# Substitutions in an antibody Fv directed at archaeal ribosomal protein eL20

This site on the archaeal large ribosomal subunit protein eL20 posed a problem of mixed chemistry. Aromatic and aliphatic side chains lay among basic and acidic ones, so a binder had to cover nonpolar surface without leaving buried charges unpaired.

Target sequence: MGVKGDKMKVYRIAGLYSPKGKKWYKFSKDVVADDESAAIEKVYSIIGSKYGIKRRLVDIKAIQEIKPEESNDPMVKYLTSGGNE

Starting Fv: VH: EVQLQESGPSLVKPSQTLSLTCSVTGDSVTEFFWSWIRKFPGNKLEYMGYIKGDGSTDYHPSLKSRISITRDTSKNQYYLQLNSVTTEDTATYYCARLTDGYWGQGTSVTVSS VL: DIVLTQSPATLSVTPGDSVSLSCRASQSVGILLHWYQQKSHESPRLLIKYATSLMSGIPSRFSGSGSGTDFTLSINSVETEDFGMYFCQQSTFSSTTFGGGTKLEIK

Co-folded model of the target and the binder:
């Protein structure tokens, strides 16, 4: 998680992923991270743990810093609302 | 480790079709994205298009009317066809998996009478 | 298409110098900017992915920085093996494009 003295940053990462390498599906995921590189690593970890998908089956096509209030992701809302995690 | 190797003619006449083969080992052409890129005299690189693991394709708009990318899954190969070539198609052609940066050695193609 | 403009076109240096190569994108690509090296008679070699992430086996004298539209590849203490062409590359939903290259040559 980021440094408490700085505002938490939220990144929206979008791209393509493929469970078996054949069909490719679009994804969009909002994550809290210190910078874009950390955000990309979190997305790889989330897709990997949730779907068992290796990094080479994920193709990141967009990354954008967004305001926390622009995200509807429950984990982002929890972490950025001050809910003492 | 994945390896890619281009093959095909080094000389093609104007108005003919350029046909190249990429032989892939180490991974299956039924997975990932498999691209063709060319390098013109003067070192300018141009992305041409790709074929996905399911056989669907995407082509650069400037080439869309002349390009076809196909594959043979039993041979683990994918192919480039470029129709109606001109001298401006003279280049070194590479096959590549761009997502993690694996390229073939390249094959030089000259389009000349 | 997103245009990638590299400068300078040629950079002449002596081994041991430290150098910086620029790549500018016509619109933001976030950190989805990658760097390749291509030596004479070789295929391109991926050096850096996502602006800053050094690929396995690439010497630590190479580093990358930048985000959005302005990116830099730095080589701390150039070695004789580093001379050659350097290209930036981006892939976004809109396109895949390459920069025009910077030739790093011996002075």
């Amino acid at each position: 998680m980021g440094v408490k003295g700085d505002k938490m940053k939220v990144y929206r990462i979008a791209g393509l992923y493929s469970p078996k390498g054949k069909k490719w599906y679009k994804f969009s995921k909002d994550v809290v991270a210190d910078d874009e590189s950390a955000a990309i690593e979190k997305v790889y970890s989330i897709i990997g743990s949730k779907y068992g998908i290796k990094r080479r089956l994920v193709d990141i096509k967009a990354i954008q810093e967004i305001k926390p209030e622009e995200s509807n992701d429950p984990m982002v809302k929890y972490l950025t609302s001050g809910g003492n995690e | 480790e994945v390896q890619l190797q281009e093959s095909g003619p080094s000389l093609v006449k104007p108005s003919q079709t350029l046909s190249l083969t990429c032989s892939v080992t180490g991974d299956s052409v039924t997975e990932f994205f498999w691209s063709w890129i060319r390098k013109f005299p003067g070192n300018k690189l141009e992305y041409m298009g790709y074929i996905k693991g399911d056989g669907s394709t995407d082509y650069h708009p400037s080439l869309k009317s002349r390009i076809s990318i196909t594959r043979d899954t039993s041979k683990n190969q994918y192919y480039l066809q470029l129709n109606s070539v001109t001298t401006e198609d003279t280049a070194t052609y590479y096959c590549a998996r761009l997502t993690d940066g694996y390229w073939g050695q390249g094959t030089s193609v000259t389009v000349s009478s | 298409d997103i245009v990638l403009t590299q400068s300078p076109a040629t950079l002449s240096v002596t081994p041991g110098d430290s150098v910086s190569l620029s790549c500018r994108a016509s619109q933001s690509v976030g950190i989805l900017l990658h760097w390749y090296q291509q030596k004479s008679h070789e295929s391109p070699r991926l050096l850096i992915k996502y602006a800053t992430s050094l690929m396995s086996g690439i010497p630590s004298r190479f580093s990358g920085s930048g985000s959005g539209t302005d990116f830099t590849l730095s080589i701390n203490s150039v070695e004789t093996e580093d001379f050659g062409m350097y290209f930036c590359q981006q892939s976004t939903f809109s396109s895949t494009t390459f920069g025009g290259g910077t030739k790093l040559e011996i002075k």

Residues were numbered sequentially along each chain, without an antibody numbering scheme. All structures and binding outcomes were computed, and none was measured.

## Trial 1: heavy-chain F32Y and F33A, light-chain F93Q

The predicted affinity conferred by heavy-chain F32Y and F33A with light-chain F93Q fell far below that of the starting design. Originally, Phe32 in CDR-H1 lay against target Arg56 and Leu57, Phe33 against target Leu16 and Trp24, and Phe93 in CDR-L3 against target Ala14, Lys61 and Ala62. The variant could not be placed reliably, perhaps because two packing rings had been removed.

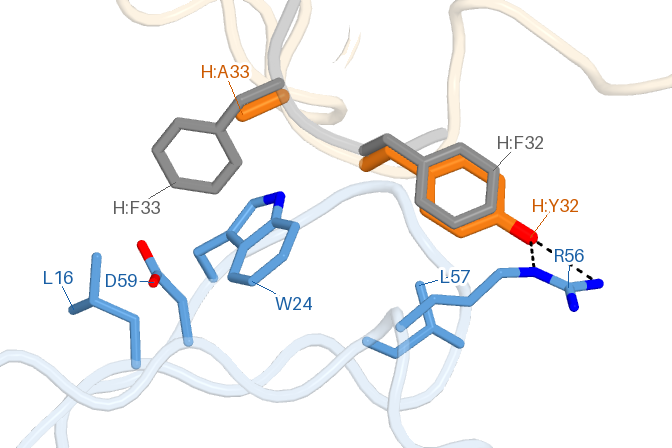
Heavy-chain F32Y and F33A are shown (old side chains gray, new orange) with target Leu16, Trp24, Arg56, Leu57 and Asp59 (blue). Only one of the repeated predictions is pictured each time, with dashes for its possible hydrogen bonds; the discussion ignores those that don't recur across predictions.

## Trial 2: heavy-chain F32W and G53A

Heavy-chain F32W and G53A were evaluated together, and the prediction was unfavorable. Gly53 in CDR-H2 had grazed target Gly21, Lys22 and Trp24, while Phe32 shared a backbone hydrogen bond with that glycine. Larger side chains may have crowded this target loop, although no dependable binding geometry emerged to show it.

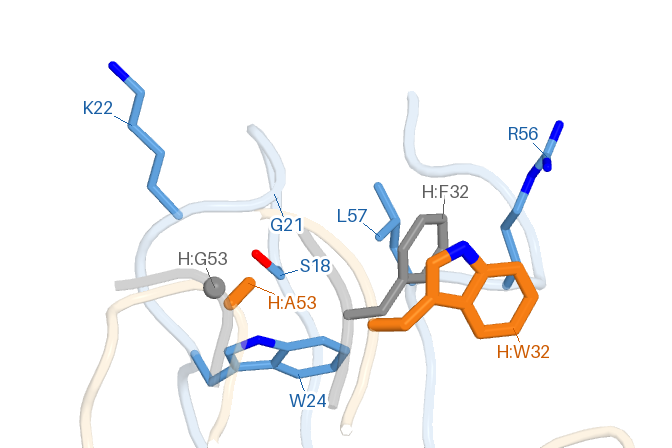
Heavy-chain F32W and G53A are shown with target Gly21, Lys22, Trp24 and Arg56.

## Trial 3: heavy-chain E31T and F32I

The heavy-chain E31T/F32I variant was predicted to bind more strongly and became the running best. Both CDR-H1 positions kept their contacts with target Gly21, while Ile32 packed against target Trp24 and Arg56 instead of Arg56 and Leu57. Contact with target Asp59 passed from heavy-chain Thr99 to Phe33. Covering the tryptophan may have helped, as may removing the glutamate's charge from a packing position.

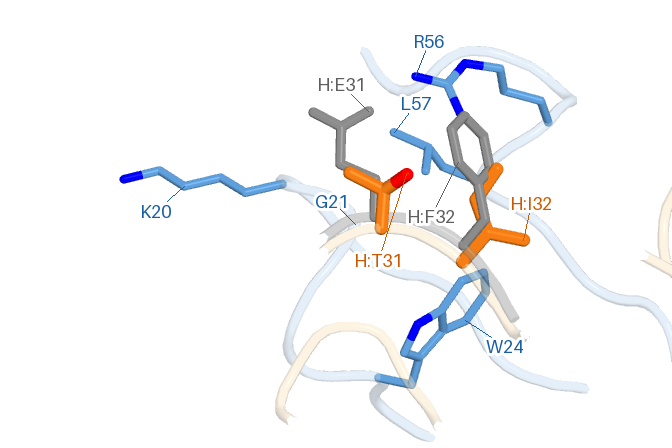
Heavy-chain E31T and F32I are shown with target Gly21, Trp24, Arg56 and Leu57.

## Trial 4: heavy-chain D27E and D54E, light-chain S91Y

Heavy-chain D27E and D54E with light-chain S91Y weakened the modelled interaction. Glu27 preserved the salt bridge to target Arg56, and Glu54 kept the backbone hydrogen bond to target Lys22 but lost the packing there. In CDR-L3, Tyr91 exchanged a backbone hydrogen bond to target Lys61 for a hydrogen bond to target Asp59 and packing against both residues. The gains apparently did not repay the losses.

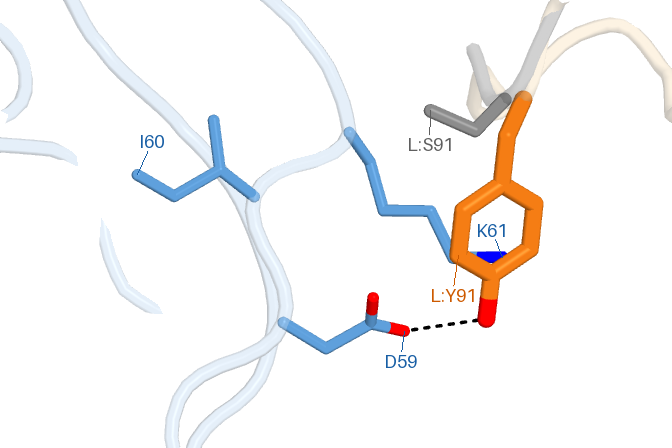
Light-chain S91Y is shown with target Asp59, Ile60 and Lys61.

## Trial 5: heavy-chain D27E and I32L, light-chain I31M

For heavy-chain D27E and I32L with light-chain I31M, the computed verdict was detrimental. Glu27 and Leu32 retained their predecessors' contacts, although heavy-chain Phe33 lost target Asp59. In CDR-L1, Ile31 had covered target Glu36, Ser37 and Ile40, whereas Met31 reached only Glu36, suggesting that a compact, branched side chain suited this helix better.

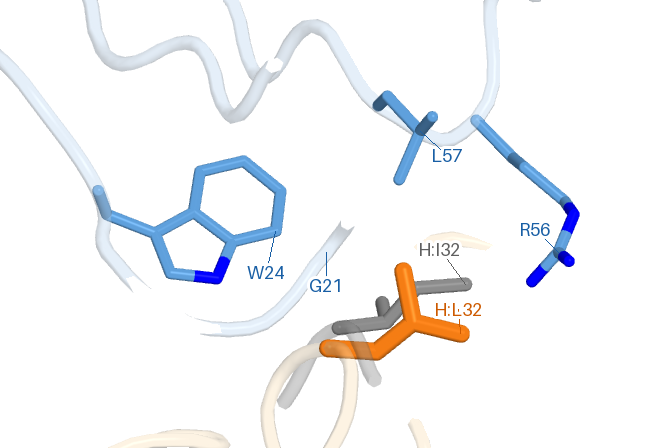
Heavy-chain I32L is shown with target Gly21, Trp24, Arg56 and Leu57.

## Trial 6: heavy-chain I32G, F33K and T99L

Heavy-chain I32G, F33K and T99L were predicted to make a tighter binder and were carried forward. Gly32 gave up side-chain packing but kept the backbone bond to target Gly21. Lys33 lost target Leu16, stayed against Trp24 and formed a salt bridge with Asp59. In CDR-H3, where Thr99 had only brushed target Asp59, Leu99 covered Trp24, Arg56 and Asp59, plausibly taking over the role of Ile32. Heavy-chain Thr30 also gained hydrogen bonds to target Lys22, while light-chain Ile31 lost target Ser37.

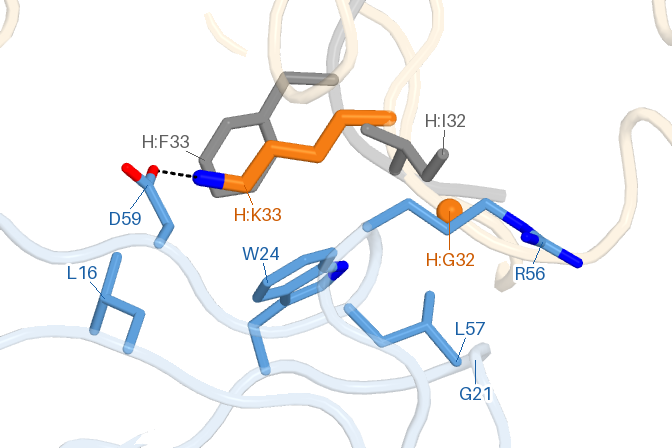
Heavy-chain I32G and F33K are shown with target Leu16, Gly21, Trp24, Arg56 and Asp59.

## Trial 7: light-chain G30S and S95G

The predicted affinity conferred by light-chain G30S and S95G exceeded that of the running best, and both were retained. Ser30 only skimmed target Glu36, as glycine had, and Ile63; position 95 made no persistent contact before or after. The benefit was probably indirect: light-chain Ile31 gained packing against target Ser37 and Ile63, and light-chain Leu32 against Ile63, although light-chain Ser67 lost its hydrogen bond to target Glu36.

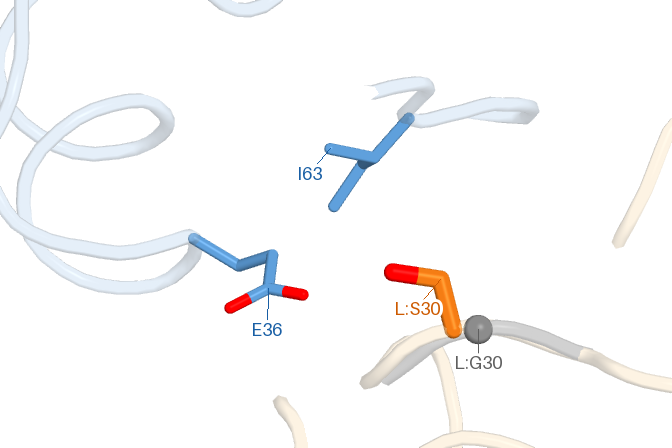
Light-chain G30S is shown with target Glu36 and Ile63.

## Trial 8: light-chain S30T and T92D

Light-chain S30T and T92D were evaluated, and the prediction was strongly unfavorable. Both positions had been peripheral, with Thr92 in CDR-L3 just reaching target Lys61. The variant had no trustworthy placement, and these faint contacts did not explain the loss.

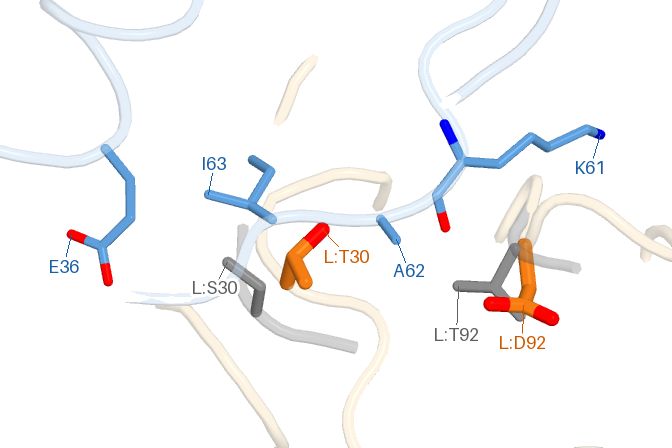
Light-chain S30T and T92D are overlaid on the earlier design's pose, with target Glu36, Lys61, Ala62 and Ile63.

## Trial 9: heavy-chain G53T, light-chain L32I

The variant with heavy-chain G53T and light-chain L32I was expected to bind much less strongly. Ile32 covered target Ile60 through Ile63, as leucine had. Thr53 added packing against target Gly21 and Lys22 and a hydrogen bond to Trp24, but heavy-chain Thr30 and Gly32 lost their hydrogen bonds to that loop. The new contacts may have displaced more valuable ones.

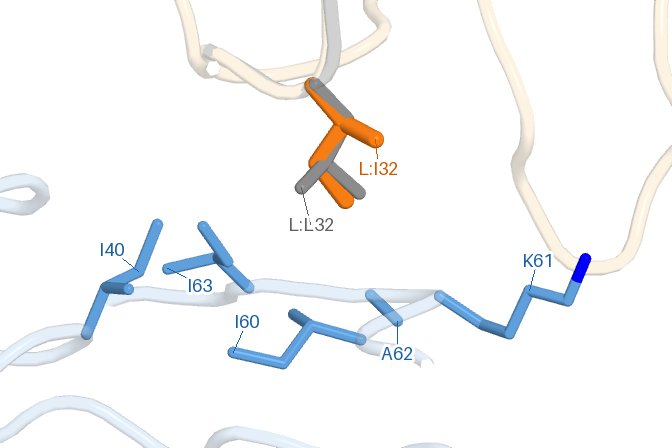
Light-chain L32I is shown with target Ile40 and Ile60 through Ile63.

## Trial 10: light-chain S30G and T92R

Light-chain S30G and T92R greatly weakened the modelled interaction. The Fv adopted a different pose, in which Gly30 grazed target Ser37 and Arg92 formed a salt bridge with target Asp35. That ion pair thus belonged to another arrangement and was not an addition to the existing interface.

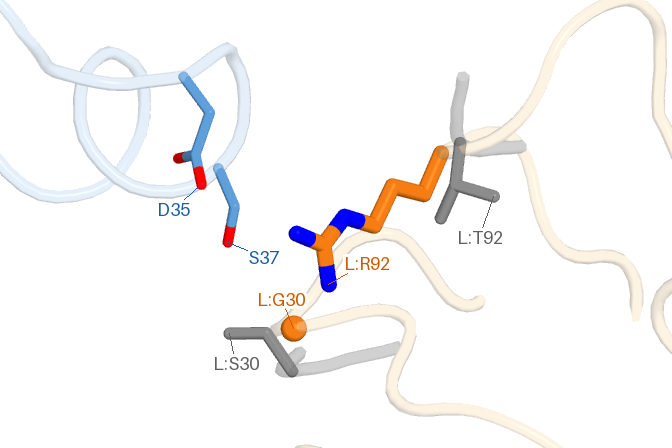
Light-chain S30G and T92R are shown with target Asp35 and Ser37, the old binder overlaid on the new pose.

## Trial 11: heavy-chain G32A, G53N and R97Q

The computed verdict on heavy-chain G32A, G53N and R97Q was detrimental. Asn53 formed hydrogen bonds to target Ser18, Gly21 and Trp24, yet heavy-chain positions 30 and 32 again lost their bonds to the loop, and Ala32 lay against target Arg56 instead. Gln97 removed a like charge near that arginine but also the packing against it. As in trial 9, disturbing CDR-H1 may have outweighed the gains.

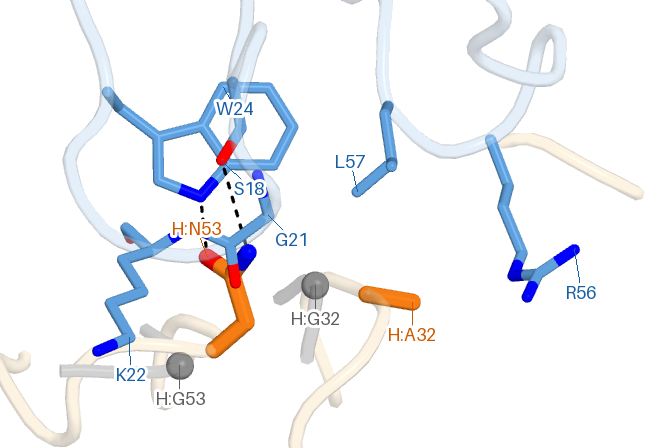
Heavy-chain G32A and G53N are shown with target Ser18, Gly21, Lys22, Trp24 and Arg56.

## Trial 12: light-chain L32Y and S91E

Light-chain L32Y and S91E were predicted to make a far looser binder. Leu32 had rested on the target strand from Ile60 to Ile63, with Ser91 at its margin. No reliable complex was obtained, so crowding by tyrosine or burial of the glutamate's charge remained conjecture.

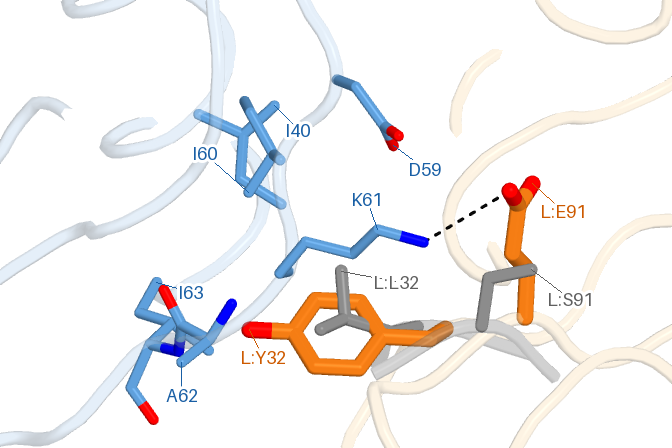
Light-chain L32Y and S91E are shown with target Ile40 and Asp59 through Ile63.

## Trial 13: heavy-chain T30D and T31L

The predicted affinity conferred by heavy-chain T30D and T31L roughly equalled that of the running best, which was kept. Asp30 retained the backbone bond to target Lys22 and replaced the side-chain hydrogen bond with a salt bridge, while Leu31 met target Gly21 as threonine had. The cost of desolvating the ion pair may have cancelled its attraction.

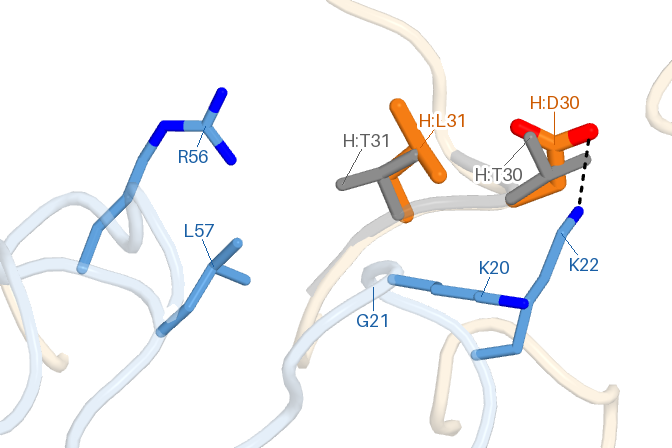
Heavy-chain T30D and T31L are shown with target Lys20, Gly21, Lys22, Arg56 and Leu57.

## Trial 14: heavy-chain L99R, light-chain Y50L and T92K

Evaluation of heavy-chain L99R with light-chain Y50L and T92K gave a strongly unfavorable prediction. Tyr50 in CDR-L2 had packed against target Ile40 and Tyr44, with a hydrogen bond to the latter that a leucine side chain could not make. Arg99 and Lys92 put positive charges at positions formerly beside target Arg56 and Lys61, respectively. Any of these could have contributed, but the variant's placement was too uncertain to tell.

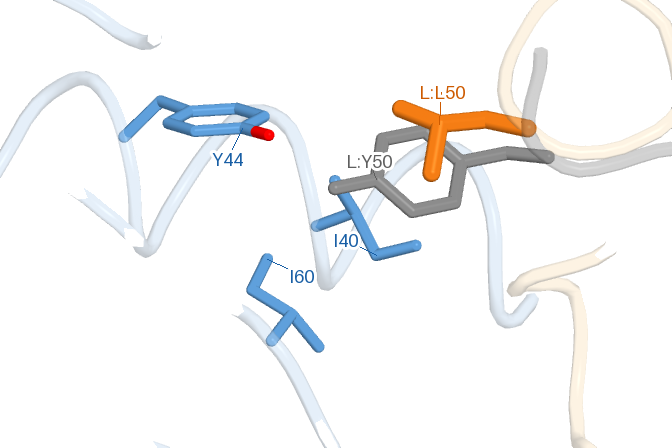
Light-chain Y50L is overlaid on the earlier design's pose, with target Ile40, Tyr44 and Ile60.

## Trial 15: heavy-chain K52W, light-chain T92Q

The variant with heavy-chain K52W and light-chain T92Q was expected to bind far less strongly. Trp52 in CDR-H2 kept the contact with target Trp24 and added Leu16. Gln92 remained at the fringe of target Lys61, with which light-chain Phe93 gained a backbone hydrogen bond. These contacts did not account for the decline.

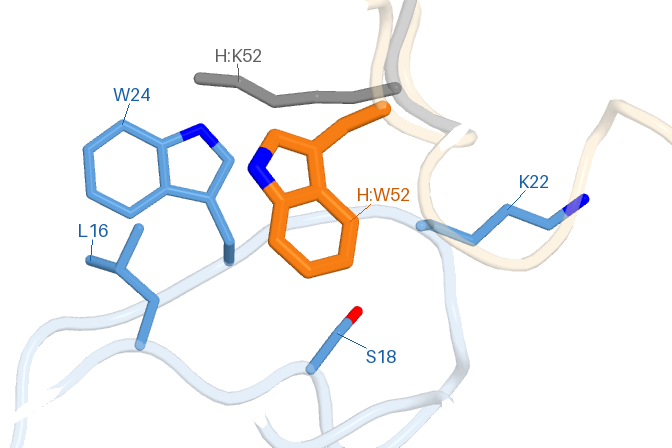
Heavy-chain K52W is shown with target Leu16, Ser18, Lys22 and Trp24.

## Final design: heavy-chain E31T, F32G, F33K and T99L, light-chain G30S and S95G

The best design combined the substitutions carried forward from trials 3, 6 and 7. It had a confidently modelled interface and was predicted to bind far better than the starting Fv.

Final Fv: VH: EVQLQESGPSLVKPSQTLSLTCSVTGDSVTTGKWSWIRKFPGNKLEYMGYIKGDGSTDYHPSLKSRISITRDTSKNQYYLQLNSVTTEDTATYYCARLLDGYWGQGTSVTVSS VL: DIVLTQSPATLSVTPGDSVSLSCRASQSVSILLHWYQQKSHESPRLLIKYATSLMSGIPSRFSGSGSGTDFTLSINSVETEDFGMYFCQQSTFSGTTFGGGTKLEIK

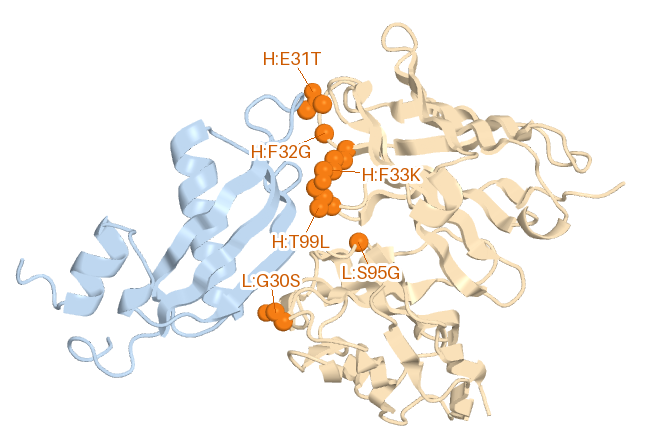
The final complex is shown with the target pale blue, the binder pale orange and side chains differing from the start as orange spheres.

## What the predictions favored

Because substitutions were always combined, preferences at individual positions remained inferences. In the heavy chain, the predictions favored hydrogen bonds to target Gly21 and Lys22 from Gly32, Asp54 and threonine or aspartate at position 30. They also favored an aliphatic Leu99 over target Trp24 and Arg56, and complementary charges, with Asp27 facing target Arg56 and Lys33 facing target Asp59.

In the light chain, they favored branched nonpolar Ile31 and Leu32 across the target helix and strand, with a small Ser30 alongside. Aromatic Tyr50 was retained against target Ile40 and Tyr44, and Phe93 against target Ala14, Lys61 and Ala62.

The predictions argued against enlarging heavy-chain Gly53 and against replacing light-chain Ser91 or Thr92, since every variant that did so fared worse. They likewise disfavored adding contacts at the expense of the CDR-H1 hydrogen bonds to the target loop.